The target was a bacterial glutaredoxin: MKNVEIYTSPLCGFCHAAKRLLSQKGIDFAEVDVLADPDRKPEMVQRAKGSRTVPQIFVGDVHVGGCDDLYALERAGKLDQLLAA

The starting design was a 94-residue minibinder: DKKVKDHFELMSDFHRAFMKYFAKAYAKLKDKKEKKKLLKEFLKEMRKGFNDAHQDFIKQNDLSEKEIKAVSAIHKGFLDFADKFFGKVLKKLN

Predicted starting complex, target first:
């Protein structure tokens, strides 16, 4: 199973929604709080190809995107496939 | 109702995380003017976070009319609490 990383802020409602989806599916993820650790934000921006907003979700090296993108993968039945690849 | 309970838990999780961060940030400030500025900014951000989480929940779930009424009441309750809490703290600074 691929590792899942999510860049978050405690001030972000969409971040909490994304984490709930992952948790409800039983998916372990590493959380990077860019407000608590601002040195990790340039890393997020580089990996997200310039996007500066949270959340940003990665499955292995694949940039899923934000909360809407994660839910779209789940609705299409593609999230489990991505994790298994 | 499971969907209504899930909505409440989402709002509660956000509320809890937000308040933990707020408490840390507020405790670091000693200047009254800085504290007032932080309170106003955080109320705005907290309301935005509740609104975003609420709208996302409605978008991602297929809710009945009854369920929408229930989650809207819960959402309003969290917004009202935020307004009252930050309002009380602002009054104490005056």
């Amino acid at each position: 199973m691929k590792n899942v990383e999510i860049y978050t802020s405690p001030l972000c409602g969409f971040c909490h929604a994304a984490k709930r989806l992952l948790s409800q599916k039983g998916i372990d993820f590493a959380e990077v709080d860019v407000l608590a650790d601002p040195d990790r934000k340039p890393e997020m921006v580089q990996r997200a190809k310039g996007s500066r907003t949270v959340p940003q979700i990665f499955v292995g090296d694949v940039h899923v995107g934000g909360c809407d993108d994660l839910y779209a993968l789940e609705r299409a039945g593609k999230l489990d496939q991505l994790l298994a690849a | 109702d499971k969907k209504v309970k899930d909505h409440f838990e989402l709002m509660s999780d956000f509320h809890r995380a937000f308040m933990k961060y707020f408490a840390k940030a507020y405790a670091k400030l000693k200047d009254k003017k800085e504290k007032k500025k932080l309170l106003k900014e955080f109320l705005k951000e907290m309301r935005k976070g509740f609104n975003d989480a609420h709208q996302d929940f409605i978008k991602q779930n297929d809710l009945s009319e009854k369920e929408i009424k229930a989650v809207s009441a819960i959402h309003k309750g969290f917004l009202d609490f935020a307004d009252k809490f930050f309002g009380k703290v602002l009054k104490k600074l005056n």

All structures and effects on binding are a prediction model's presumably reasonable guesses, not measurements.

The first round made three replacements in the binder: E to R at position 9, D to M at position 52 and Q to M at position 60. E9 had formed a salt bridge with target R20, D52 had rested against target F14, and Q60 had touched target Y71 while hydrogen-bonding to target R75. Together they were predicted to diminish binding greatly. No reliable complex emerged. An arginine facing target R20 might have been repelled, but the blame could not be assigned to any one replacement.

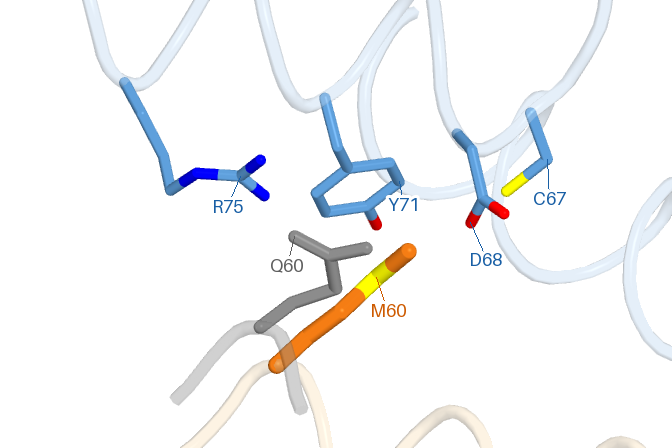
Q to M at position 60 near target Y71 and R75, with the old side chain gray, the new one orange and target residues blue. The close-ups each come from a single predicted structure, whose polar contacts are dashed; some don't hold up in repeat predictions, and the text doesn't count them.

The second round tried D to H at position 6, F to Y at position 42 and D to N at position 52. D6 had paired with target R20, F42 had grazed target L11, and D52 had touched target F14. Predicted binding fell sharply, and the binder could not be placed with confidence. Losing two carboxylates, one from a salt bridge, was a plausible cause.

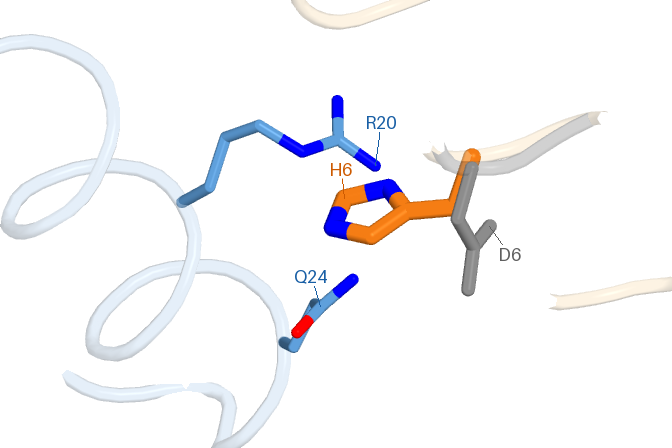
D to H at position 6, overlaid on the earlier design's pose, near target R20 and Q24.

Next came F to I at position 14, in the binder's first helix, where the ring had covered target L11, C12, G13 and H16. Binding was predicted to stay about level, so the starting sequence remained the working design. I14 kept only target H16, while binder F42 gained target L11 and binder Y21 lost target P10. A smaller hydrophobic side chain apparently sufficed.

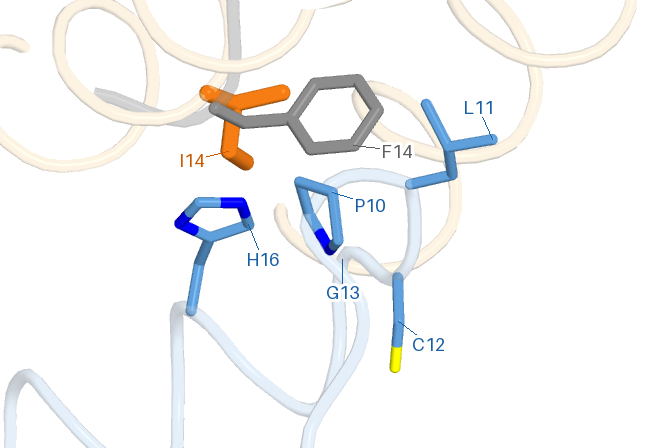
F to I at position 14, beside target P10 through G13 and H16.

Round four combined D to A at position 6, F to L at position 14 and F to H at position 42. The old residues had, respectively, paired with target R20, covered target L11 through G13 and H16, and brushed target L11. This set was predicted to diminish binding severely, and it yielded no trustworthy pose. Since position 14 had tolerated isoleucine, suspicion leaned toward the lost salt bridge or the polar histidine, although leucine's different shape could also have mattered.

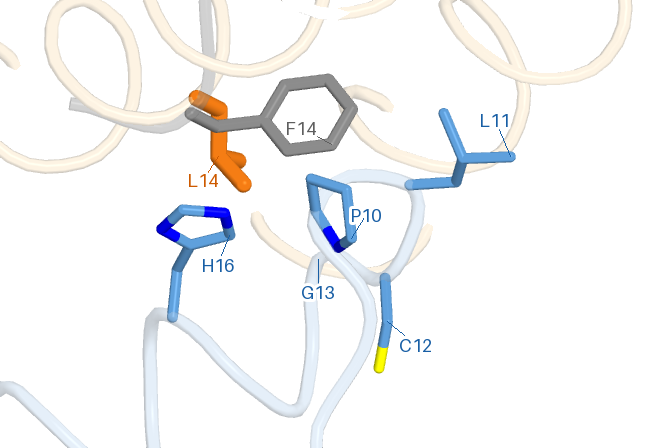
F to L at position 14, overlaid on the earlier design's pose, near target L11, G13 and H16.

Round five changed only D to R at position 52, a second-helix residue lying against target F14. The model predicted a steep loss of binding and offered no dependable placement. Arginine may have been too long for the site, or its positive charge unwelcome.

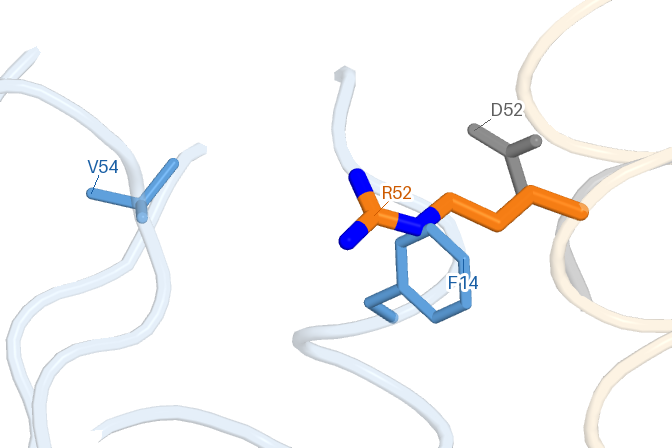
D to R at position 52, overlaid on the earlier design's pose, near target F14 and V54.

One helical turn along, round six made the replacement D to F at position 56. The aspartate had touched target F14 and sat close to the like charge of target D68. This was predicted to boost binding greatly, and the variant became the working design. The new ring lay against target F14, A17, C67, D68 and Y71. It probably helped in two ways, removing a repulsion between acids and covering a largely nonpolar patch.

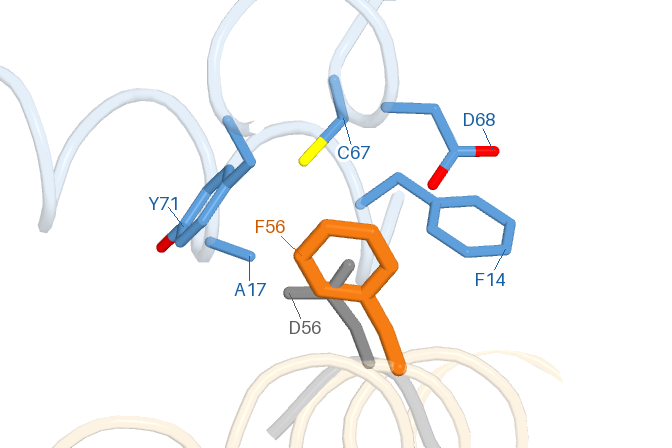
D to F at position 56, among target F14, A17, C67, D68 and Y71.

Round seven brought F to I at position 18, Y to L at position 21 and A to K at position 53. F18 had contacted target L11, Y21 had spanned target loop residues P10, L11 and L35, and A53 had sat against target G13. Modelled binding diminished drastically, with no credible bound arrangement. Lysine may not have fitted where a methyl group met the target's glycine, though the other replacements could have contributed.

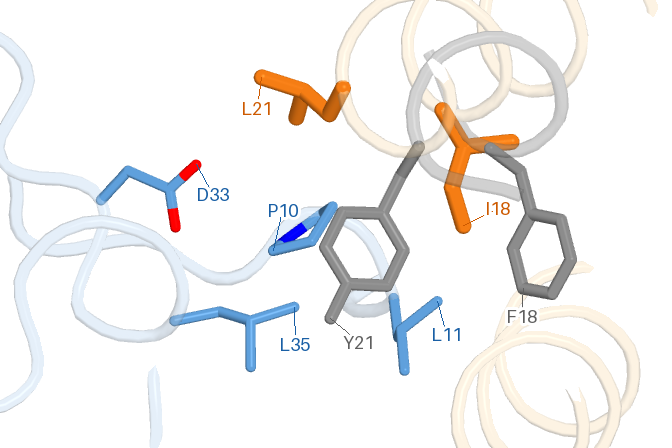
Y to L at position 21 and F to I at position 18, near target P10, L11 and L35.

The eighth round tested E to Q at position 9, A to S at position 17 and G to P at position 49. E9 had paired with target R20, binder A17 had skimmed target P10 and H16, and G49 had skimmed target L11 and G13. The combination was predicted to diminish binding. Q9 still touched target R20 but without the salt bridge, S17 and P49 kept the glancing contacts, and binder K59 lost its salt bridge to target D68. Weaker charge pairing and a helix strained by proline were both possible reasons.

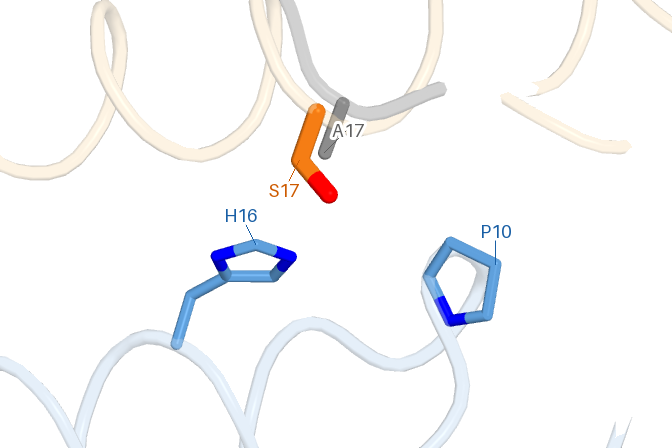
A to S at position 17, beside target P10 and H16.

Round nine made a single replacement, G to T at position 49, where glycine had lightly touched target L11 and G13. Expected binding dropped steeply, and the pose became uncertain. A branched side chain may have crowded the target loop, although the proline variant had kept its pose, so size alone seemed an incomplete explanation.

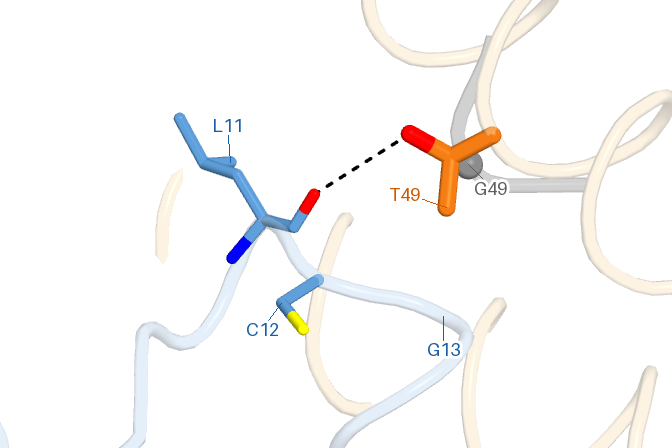
G to T at position 49, beside target L11, C12 and G13.

In round ten, Y to L at position 21 was tried alone, at the tyrosine resting on target P10, L11 and L35. It was predicted to diminish binding strongly. Leucine touched the same target residues, so the contacts did not explain the loss.

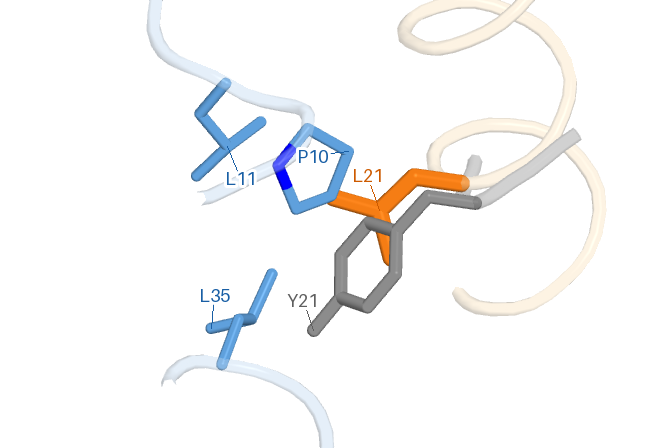
Y to L at position 21, near target P10, L11 and L35.

Round eleven turned to the binder ring covering target L11, C12, G13 and H16, with F to S at position 14. A large decline in predicted binding followed. Serine retained only target H16, although binder E9 added packing against target R20 and binder F18 reached target P10 and H16. Isoleucine had shed the same contacts harmlessly, which suggested that nonpolar bulk mattered here more than the list of neighbors.

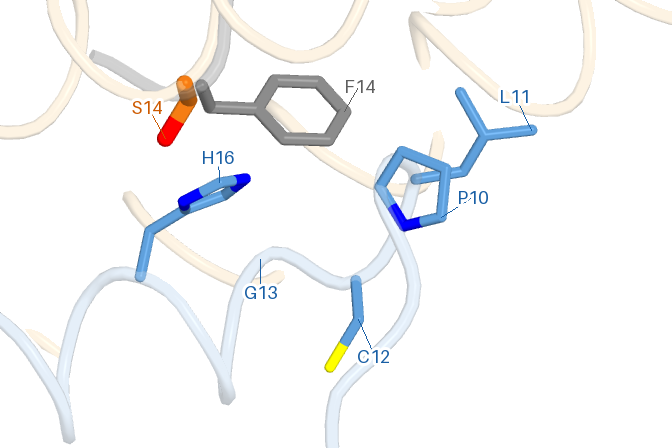
F to S at position 14, beside target P10 through G13 and H16.

The twelfth round joined F to I at position 14 with F to V at position 42 and Q to F at position 55. Binder F14 had contacted target L11 through G13 and H16, whereas F42 and Q55 had no stable partner on the target. The trio was predicted to boost binding and was carried into the working design. I14 touched only target H16, and neither V42 nor F55 engaged the target steadily. Binder Y21 also lost target P10, and binder K59 its salt bridge to target D68. The contacts left the gain unexplained, and it may have arisen within the binder's own fold.

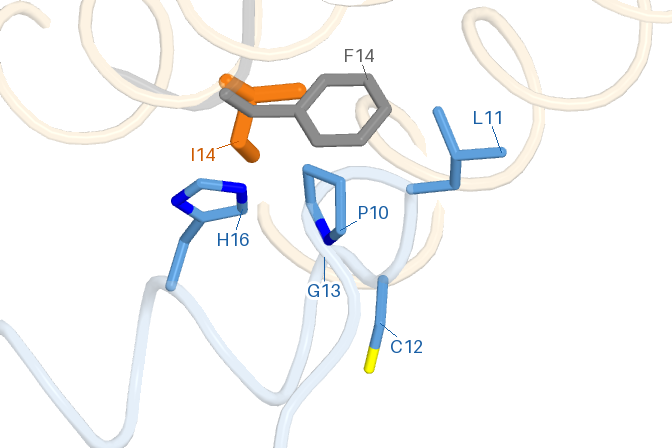
F to I at position 14, with target P10, L11, C12, G13 and H16.

Round thirteen introduced F to S at position 18, where the ring had leaned on target L11. Predicted binding rose, and S18 joined the working design. Serine only brushed target P10 and L11, but binder Y21 regained target P10 and binder E45 now lay against target L11. Removing the ring perhaps let other residues settle around that loop.

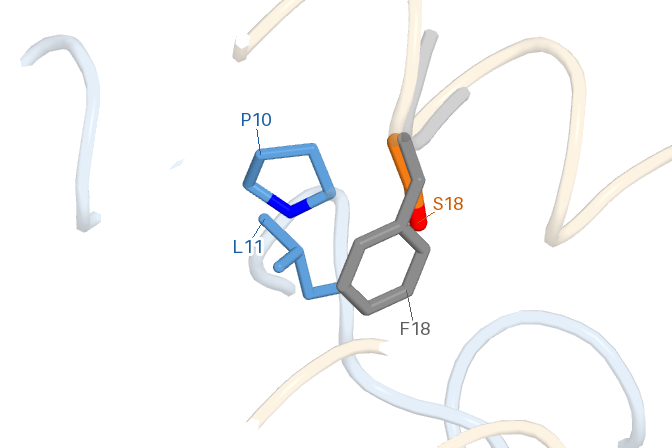
F to S at position 18, near target P10 and L11.

Round fourteen altered three residues with no lasting target contact: D to S at position 31 in a loop, E to R at position 41 in the second helix, and H to R at position 75 in the third. Computed binding hardly moved, and none was kept. Only R41 came within grazing distance of the target, at L35, so these sites were probably too peripheral to matter much.

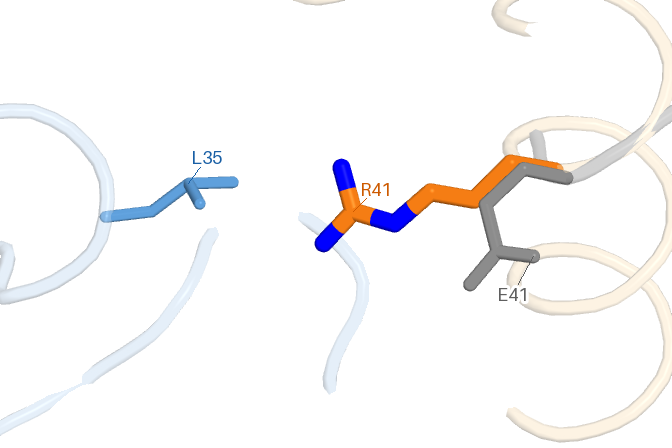
E to R at position 41, near target L35.

The fifteenth round tried A to E at position 17, where the binder's alanine by then rested on target P10. The prediction was for essentially unchanged binding, and alanine stayed. Glutamate contacted target H16 instead, seemingly an even trade.

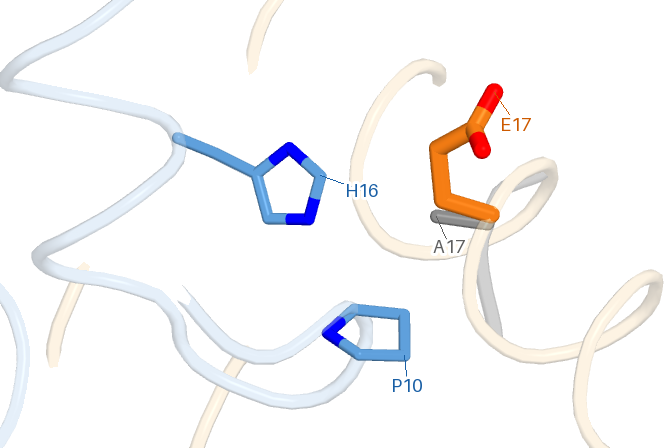
A to E at position 17, beside target P10 and H16.

Round sixteen comprised I to K at position 14, Y to F at position 21 and F to W at position 56. I14 had touched target G13 and H16, Y21 target P10, L11 and L35, and F56 target F14, A17, C67, D68 and Y71. These replacements were predicted to diminish binding heavily. All those neighbors remained, with W56 now hydrogen-bonding to target D68, so the contacts gave little explanation. Partly burying a lysine or accommodating the larger indole might have been costly.

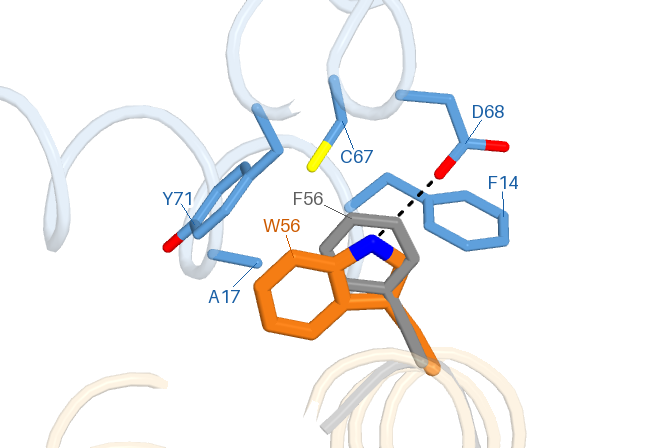
F to W at position 56, among target F14, A17, C67, D68 and Y71.

In round seventeen the replacements were D to I at position 6, A to L at position 53 and F to V at position 56. D6 had made a salt bridge to target R20 and a hydrogen bond to target Q24, A53 had met target G13, and F56 had covered the patch around target F14 and Y71. Binding was predicted to be far weaker, and no convincing complex formed. Lost polar bonds, crowding at the glycine and valine's short reach were all candidate causes.

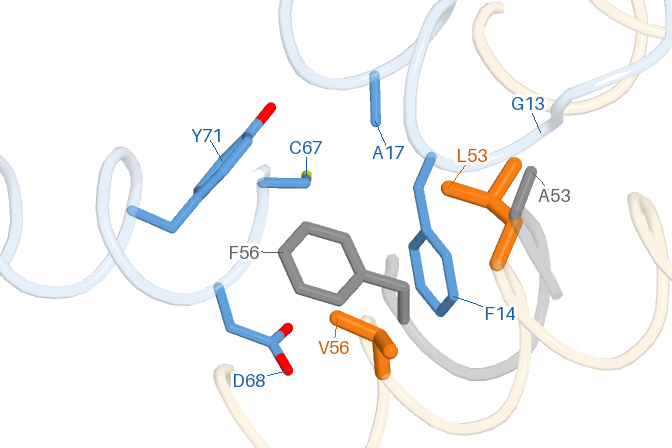
F to V at position 56 and A to L at position 53, near target G13, F14, D68 and Y71.

Round eighteen made the replacement Y to A at position 21, at the residue spanning target P10, L11 and L35. Predicted binding held roughly steady, and the working design kept tyrosine. Alanine touched only target P10, while binder M46 picked up target L11, possibly in compensation. The ring thus seemed dispensable here, and leucine's earlier penalty may have reflected its shape or the different surrounding sequence.

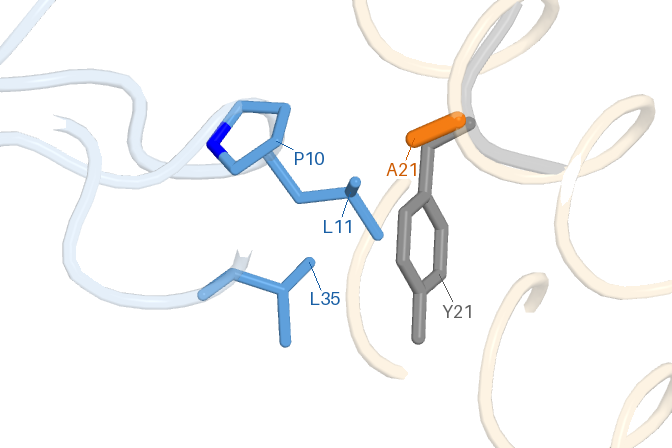
Y to A at position 21, near target P10, L11 and L35.

The best design overall was the working design from round thirteen, predicted to bind far better than the start. It carried F to I at position 14, F to S at position 18, F to V at position 42, Q to F at position 55 and D to F at position 56.

Its sequence was: DKKVKDHFELMSDIHRASMKYFAKAYAKLKDKKEKKKLLKEVLKEMRKGFNDAHFFFIKQNDLSEKEIKAVSAIHKGFLDFADKFFGKVLKKLN

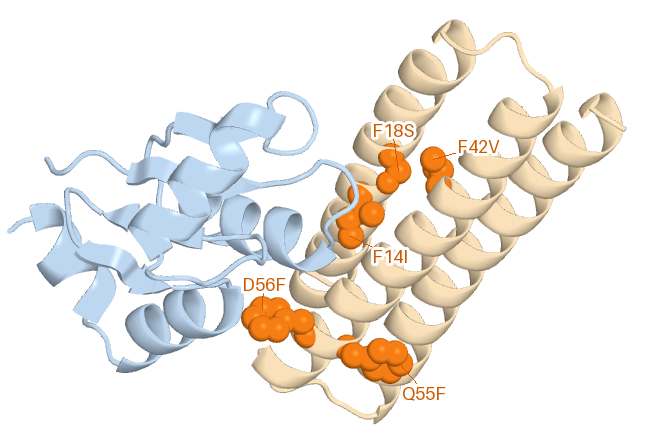
The whole final complex, with the target pale blue, the binder pale orange and side chains that differ from the start as orange spheres.

Above all, the predictions favored phenylalanine at binder position 56, covering target F14, A17, C67 and Y71, over an acid beside target D68. On the same helix they favored keeping D52 against target F14, small residues at positions 49 and 53 near target G13, and Q60 by target Y71 and R75. On the first helix, the favored design surrounded target R20 with acidic D6, E9 and D13, alongside nonpolar L10. However, positions 10 and 13 were never varied, and 6, 9, 53 and 60 changed only in combinations.

Facing the target's loop around P10 and L11, the predictions favored a hydrophobic residue such as isoleucine or phenylalanine at binder position 14 and serine over phenylalanine at 18, while accepting tyrosine or alanine at 21. The clearest things to avoid were serine at 14, leucine at 21, threonine at 49 and arginine at 52, each predicted on its own to diminish binding greatly.